# Substitutions in a minibinder against 8-oxo-dGTP diphosphatase

The target is 8-oxo-dGTP diphosphatase from a Planctomycetaceae bacterium, a type of enzyme that hydrolyzes oxidized nucleotides. Its site spans strands, loops and helical segments.

Target sequence: MTKPTKIAIAVVKNGDRFLVGQRSQDQVLAGFWEFPGGKIEAGESDLEAAVRECFEETGVTVAAVGRYLTVEHSYKHGDLQLSFIACEPQTTSCALNQPFCWVDREQLAELAFPEANTAIVEQLRSQRDIVRPIRE

Starting binder, 75 residues: GEEEEYVLTDEDLKLLQKAYYKYFPKIKVSVEDLIKLGKKFKHSPKFRELVKKAKTDPEAQKELADLIMEFLDSQ

In silico complex, binder last:
């Protein structure tokens, strides 16, 4: 009766900066920060979804280079799986879609992120870029 | 009003959204869905206490988020 909901999150690294956006004052969780991402569609890998969602939300074309981690959240009649995909920009000279911007690694720990992002933010603040490479 | 019925205020709806998005930030929930959820649980003292606790208690916020997501899956 339950199917896992699968989300891909693009963790886009450019040097020691990461692509994140601050939610505006007229949005839920105003002032909180987020990575680009969204639902993985039928027939789509988590890597493909991260690349697609990143472009759709931020205007940045990226290459997926690996996976940081997967977070699973179980609730009574279902499961959520978030795949945090390591990405690198392919073209960075274009304007970013609001509200996305590049944020230094050092500053990530000072930003408010939704609870779902606790693990990735902690990993990034520790300066351990442990990424599982793409096999092919 | 009805003291037996718990009616979500605008402040309560914002609280539900905030708790939900802390755990499901990439899955949309509409205000209409939250109003429907409130109507489903209008006679539940457990739900009323959960919303009250969620104002300050992270574990209650997680429980509330889970309840909202389960409701959305049931629609």
């Amino acid at each position: 009766m339950t199917k896992p909901t699968k989300i891909a999150i693009a963790v886009v690294k450019n040097g020691d900066r990461f692509l994140v956006g601050q939610r505006s004052q007229d949005q839920v969780l105003a002032g909180f920060w987020e990575f680009p991402g969204g639902k993985i569609e039928a027939g789509e890998s988590d890597l493909e979804a991260a690349v697609r969602e990143c472009f759709e939300e931020t205007g940045v074309t990226v290459a997926a280079v690996g996976r940081y981690l997967t977070v699973e959240h179980s609730y009574k009649h279902g499961d959520l799986q978030l795949s945090f995909i390591a990405c690198e920009p392919q073209t960075t000279s274009c304007a970013l879609n609001q509200p996305f911007c590049w944020v230094d690694r050092e500053q990530l720990a000072e930003l408010a992120f939704p609870e779902a992002n606790t693990a990735i933010v902690e990993q990034l603040r520790s300066q351990r870029d442990i990424v599982r490479p793409i096999r092919e | 009003g009805e003291e037996e019925e718990y009616v979500l205020t605008d402040e309560d709806l914002k609280l539900l959204q905030k708790a939900y998005y802390k755990y499901f930030p990439k899955i949309k929930v509409s205000v209409e869905d939250l109003i429907k959820l409130g109507k489903k649980f209008k006679h539940s003292p457990k739900f009323r206490e959960l919303v009250k606790k969620a104002k300050t208690d992270p574990e209650a916020q997680k429980e509330l988020a889970d309840l909202i997501m389960e409701f959305l899956d049931s629609q």

None of these binders has been made or tested; all structures and binding effects are computed. Each candidate is compared with the working design, the best so far, and substitutions always refer to the binder.

## Helix 1, helix 4 and the Lys26 loop

Q: Imagine the starting binder with Y21D/E70L. How would its affinity compare?

A: It is predicted to be lower. Originally, Tyr21 in helix 1 rests on target Val28 and Leu29, and Glu70 in helix 4 on target Tyr75 and Lys76. The candidate cannot be placed reliably. Putting charge against hydrophobic residues or removing it near a lysine could be responsible.

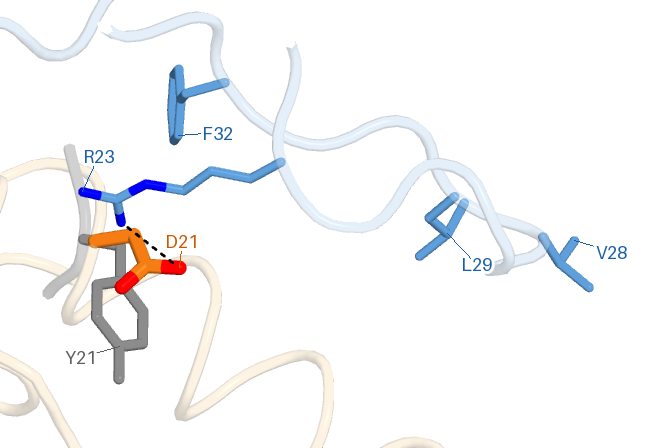
Y21D by target Arg23, Val28, Leu29 and Phe32, with the old side chain gray, the new orange and the target blue. Only one of the repeated predictions is pictured each time, with dashes for its possible hydrogen bonds; the discussion ignores those that don't recur across predictions.

Q: Would E70Q alone hurt the binder's grip?

A: Yes, weaker binding is predicted, and the binding position is uncertain. Glutamine keeps glutamate's size without its charge, suggesting that an acid helps near target Lys76.

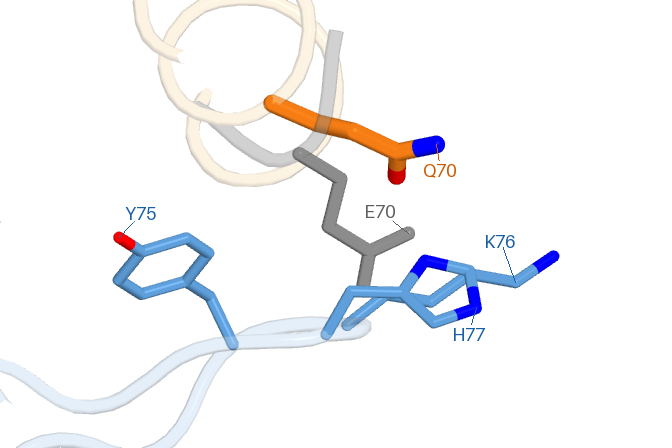
E70Q by target Tyr75, Lys76 and His77.

Q: Would Q17L/K26E leave the binder binding any differently?

A: Yes, far more weakly in the prediction, with no dependable arrangement. Gln17 in helix 1 touches target Val28. The loop residue Lys26 lies along target Ile7, Ile9 and Gly37, forms a salt bridge with Glu34 and hydrogen-bonds to the Phe35 backbone. Repulsion from Glu34 is the likely problem, though neither substitution is isolated.

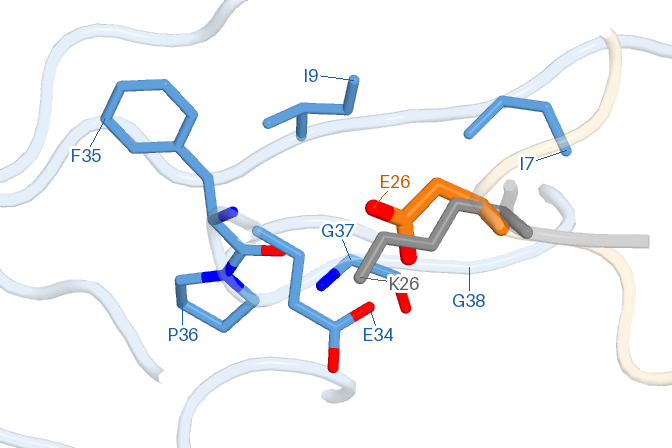
K26E by target Ile7, Ile9 and Glu34 through Gly38.

Q: Suppose the only substitution is Q17I. How does affinity compare?

A: It is predicted to be higher. Isoleucine touches target Leu29 as well as Val28, plausibly matching this hydrophobic loop better than glutamine. Binder Lys18 gains contact with target Phe32, and binder Tyr21 trades target Val28 for Arg23. Q17I enters the working design.

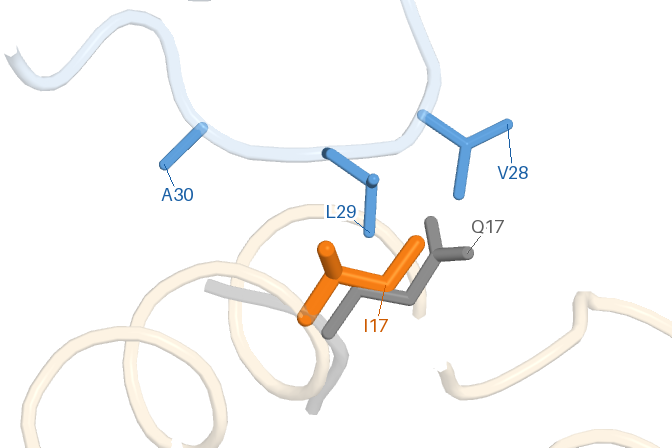
Q17I by target Val28, Leu29 and Ala30.

Q: Would V29L loosen the grip?

A: No, predicted binding holds about steady. Neither side chain at this loop position contacts the target consistently, which probably explains the indifference. Valine stays.

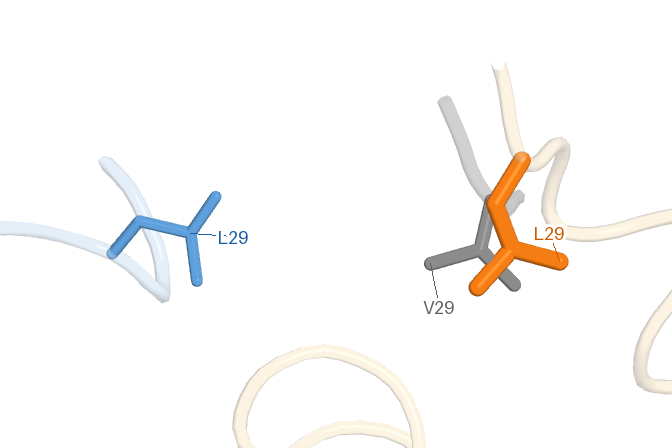
The binder's V29L with the target's Leu29.

## The aromatic residues where helix 1 ends

Q: Would F24W change binding?

A: Yes, it is predicted to be far weaker. Phe24, in the loop, nestles against target His73, Tyr75 and Leu80. The tryptophan candidate finds no reliable placement, perhaps because its larger ring does not fit.

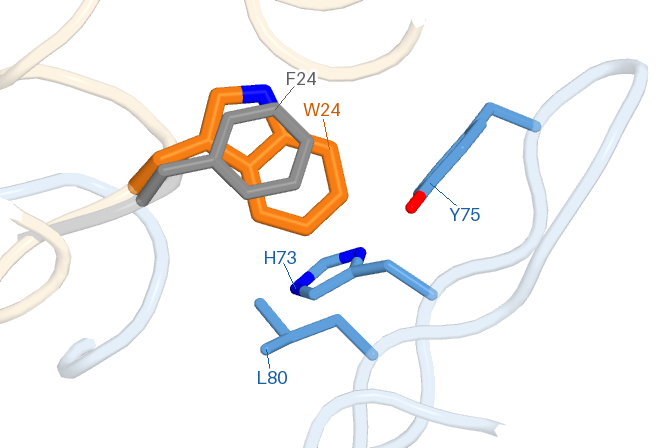
F24W by target His73, Tyr75 and Leu80.

Q: Picture the working design with Y23K. How would affinity compare?

A: Predicted affinity is far lower. Tyr23 in helix 1 lies against target Glu115, so lysine might seem a natural partner, yet no trustworthy complex emerges. The ring's broad surface may matter more than an opposite charge.

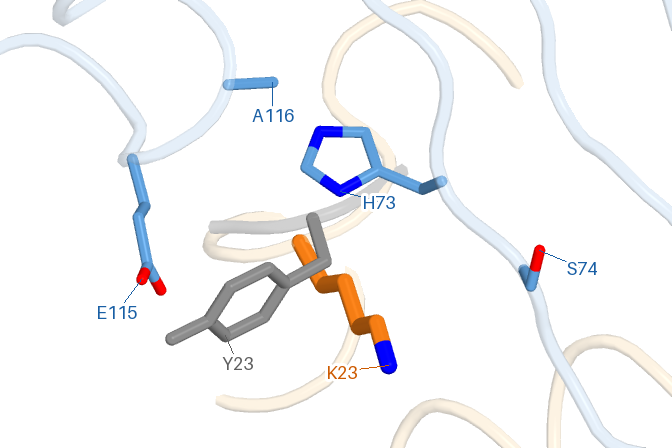
Y23K by target His73, Ser74, Glu115 and Ala116.

## Helix 4 and the target's Tyr75 region

Q: Would D66E hurt the grip?

A: Yes, binding is predicted to weaken. Both acids hydrogen-bond to target His73 and touch Tyr75, so the contacts do not explain the loss.

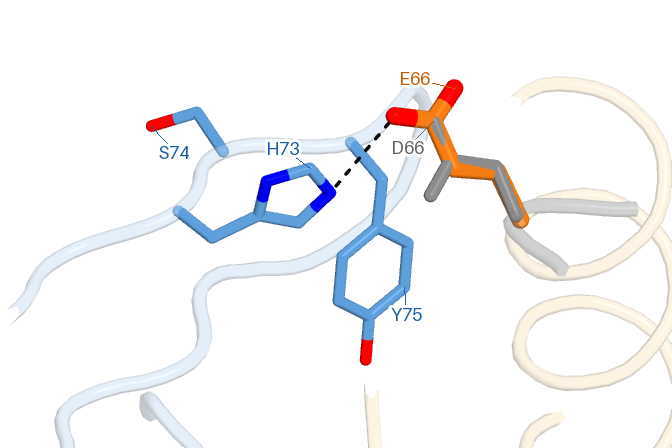
D66E by target His73, Ser74 and Tyr75.

Q: Would V31Y/E70W bind any differently?

A: Yes, it is expected to bind more weakly. Val31 in helix 2 has no lasting target contact, and tyrosine only grazes target Val28. Trp70 touches and hydrogen-bonds to target His77 but gives up glutamate's contacts with Tyr75 and Lys76, including a hydrogen bond to the Lys76 backbone. Binder Lys22 gains contact with target Glu115. Losing the acid may be the cost, though V31Y could contribute.

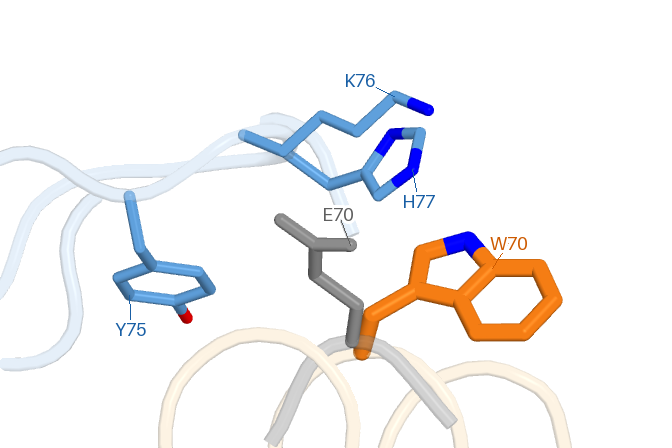
E70W by target Tyr75, Lys76 and His77.

Q: Imagine E70K on its own. How would affinity compare?

A: It is far lower in the prediction, and the binder has no settled position. A positive charge beside target Lys76 plausibly does more harm than glutamine's neutrality.

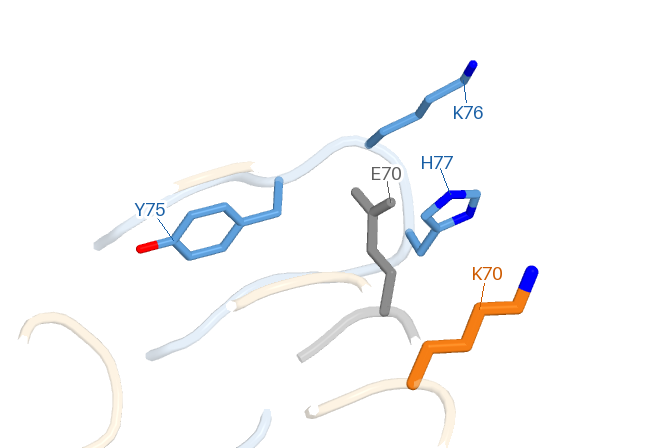
E70K by target Tyr75, Lys76 and His77.

## The Lys26 loop and neighboring helix 1

Q: Would K26L/I27L hurt the grip?

A: Yes, the computed binding is weaker. Leu27 keeps isoleucine's contacts with target Thr5, Ile7 and Lys39. Leu26 still touches target Ile7, Ile9 and Gly37, but loses Pro36, the hydrogen bond to the Phe35 backbone and the working design's salt bridges with Glu34 and Glu57. Those polar losses are the likelier cause.

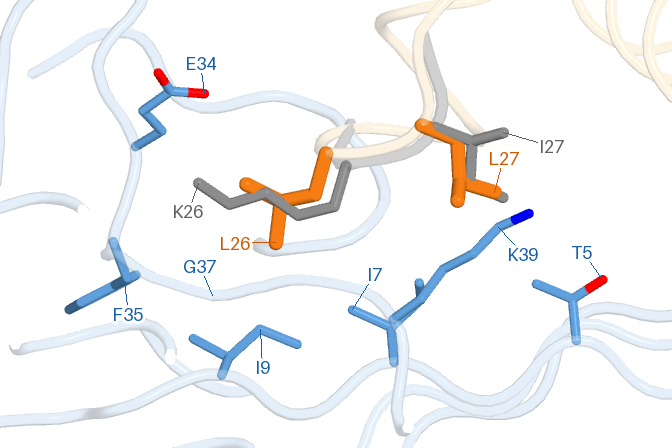
K26L/I27L by target Thr5, Ile7, Ile9, Glu34, Phe35, Gly37 and Lys39.

Q: Would K22N make any difference?

A: Yes, binding is predicted to strengthen. Lys22 in helix 1 touches target Phe32, and its backbone hydrogen-bonds to those of target Glu115 and Ala116. Asparagine loses Phe32 but keeps the backbone pairing, settles against Glu115 and adds a hydrogen bond to that residue's backbone. The short amide seems to reinforce the pairing. Binder Glu70 also gains a hydrogen bond to target His77. K22N joins the working design.

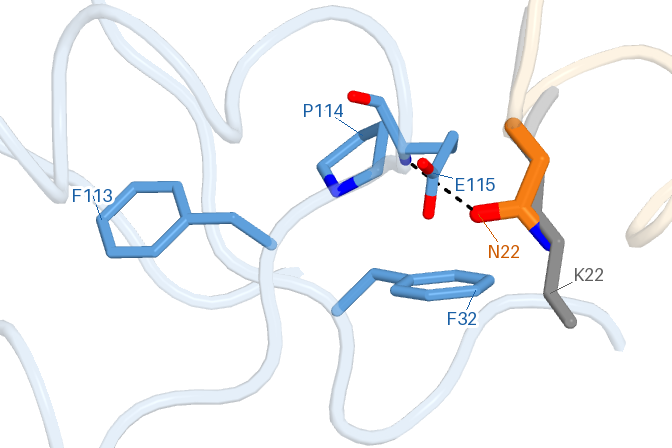
K22N by target Phe32, Phe113, Pro114 and Glu115.

Q: Consider a version with Y21L/K26R. How would its affinity compare?

A: It is predicted to be far lower. Tyr21 by now touches target Arg23, Leu29, Phe32 and Pro114; leucine keeps only Arg23 and Phe32. Arg26 preserves the salt bridges but loses target Ile7 and Pro36, hydrogen-bonds to the backbone of Gly37 instead of Phe35, and brings its positive charge near target Arg23. Lost packing, repulsion or both could be responsible.

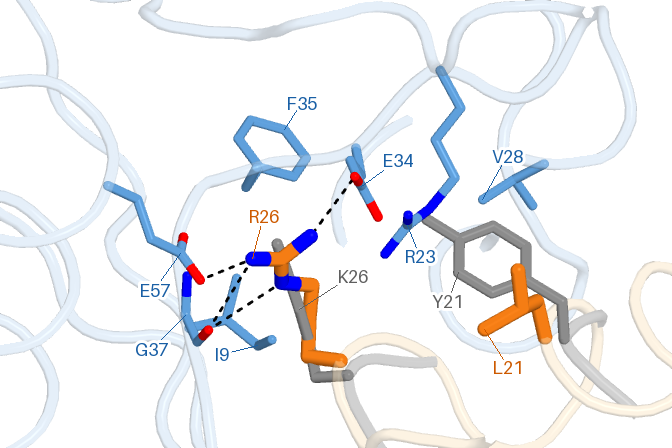
Y21L/K26R by target Ile9, Arg23, Val28, Glu34, Phe35, Gly37 and Glu57.

## Along helix 4 and helix 1

Q: Would K62R weaken the grip?

A: No, predicted binding is about the same. Arginine keeps the contact of helix 4's Lys62 with target His73 and adds a hydrogen bond to it, without evident benefit. Lysine stays.

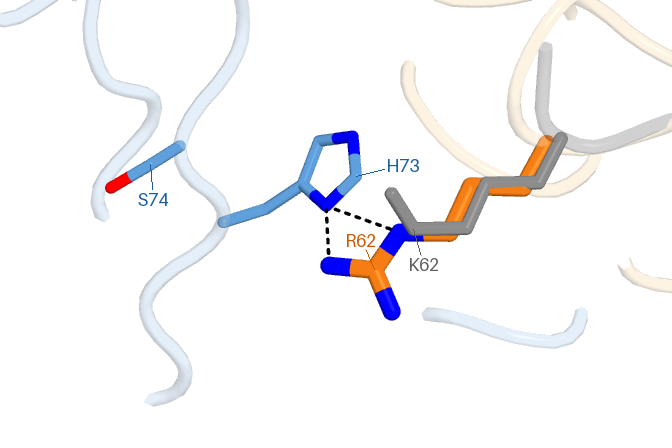
K62R by target His73 and Ser74.

Q: Would D73F alter binding?

A: Yes, it is modelled as far weaker. Binder Asp73 in helix 4 hydrogen-bonds to target Tyr75. Phenylalanine cannot make that bond and only brushes the tyrosine, apparently too little to compensate.

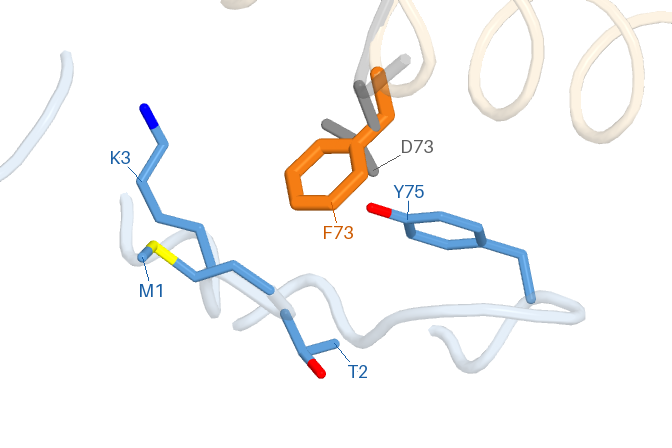
D73F by target Met1, Thr2, Lys3 and Tyr75.

Q: Imagine the working design with K18I/E70D. How would affinity compare?

A: It is predicted to be higher. Ile18 in helix 1 keeps lysine's contact with target Phe32 and adds Val28. Asp70 retains the charge, the contacts with target Tyr75 and Lys76, and a hydrogen bond to the His77 backbone, while losing the other His77 contacts and the bond to the Lys76 backbone. Binder Asp73 now also leans on target Tyr75. Added hydrophobic contact may help, but neither substitution is tried alone. Both are kept.

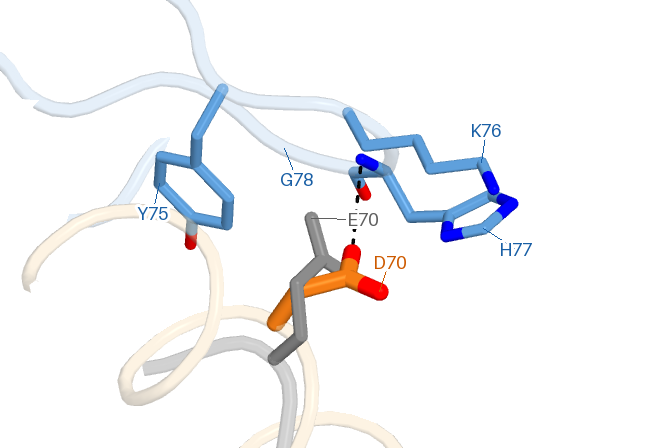
E70D by target Tyr75, Lys76, His77 and Gly78.

## What this target wants

The best design overall carries Q17I/K18I/K22N/E70D and is predicted to bind far better than the start, with a confidently modelled interface.

Final sequence: GEEEEYVLTDEDLKLLIIAYYNYFPKIKVSVEDLIKLGKKFKHSPKFRELVKKAKTDPEAQKELADLIMDFLDSQ

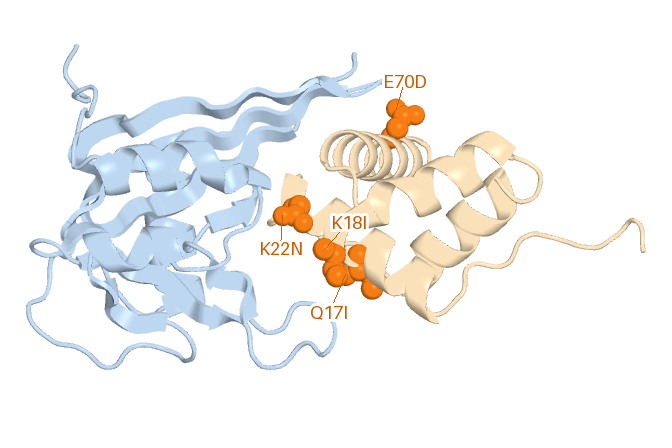
The final complex, with the target pale blue, the binder pale orange and side chains that differ from the start as orange spheres.

On helix 1, the predictions favor hydrophobic cover for target Val28, Leu29 and Phe32: isoleucine at binder position 17 and, on paired evidence, isoleucine at 18 and tyrosine at 21. Asparagine suits position 22, against the backbone of target Glu115. Tyrosine is preferred to lysine at 23, and phenylalanine to tryptophan at 24.

In the loop, they favor Lys26, whose chain passes target Ile7 and Ile9 and whose charge meets Glu34 and Glu57. Glutamate, leucine and arginine all fare worse there, though always alongside another substitution.

On helix 4, they favor acids facing target His73 through His77: aspartate at binder positions 66 and 73, and aspartate or glutamate at 70. Position 62 accepts lysine or arginine. The predictions argue against lengthening Asp66, replacing Asp73 with phenylalanine, and neutralizing or especially reversing the charge at 70.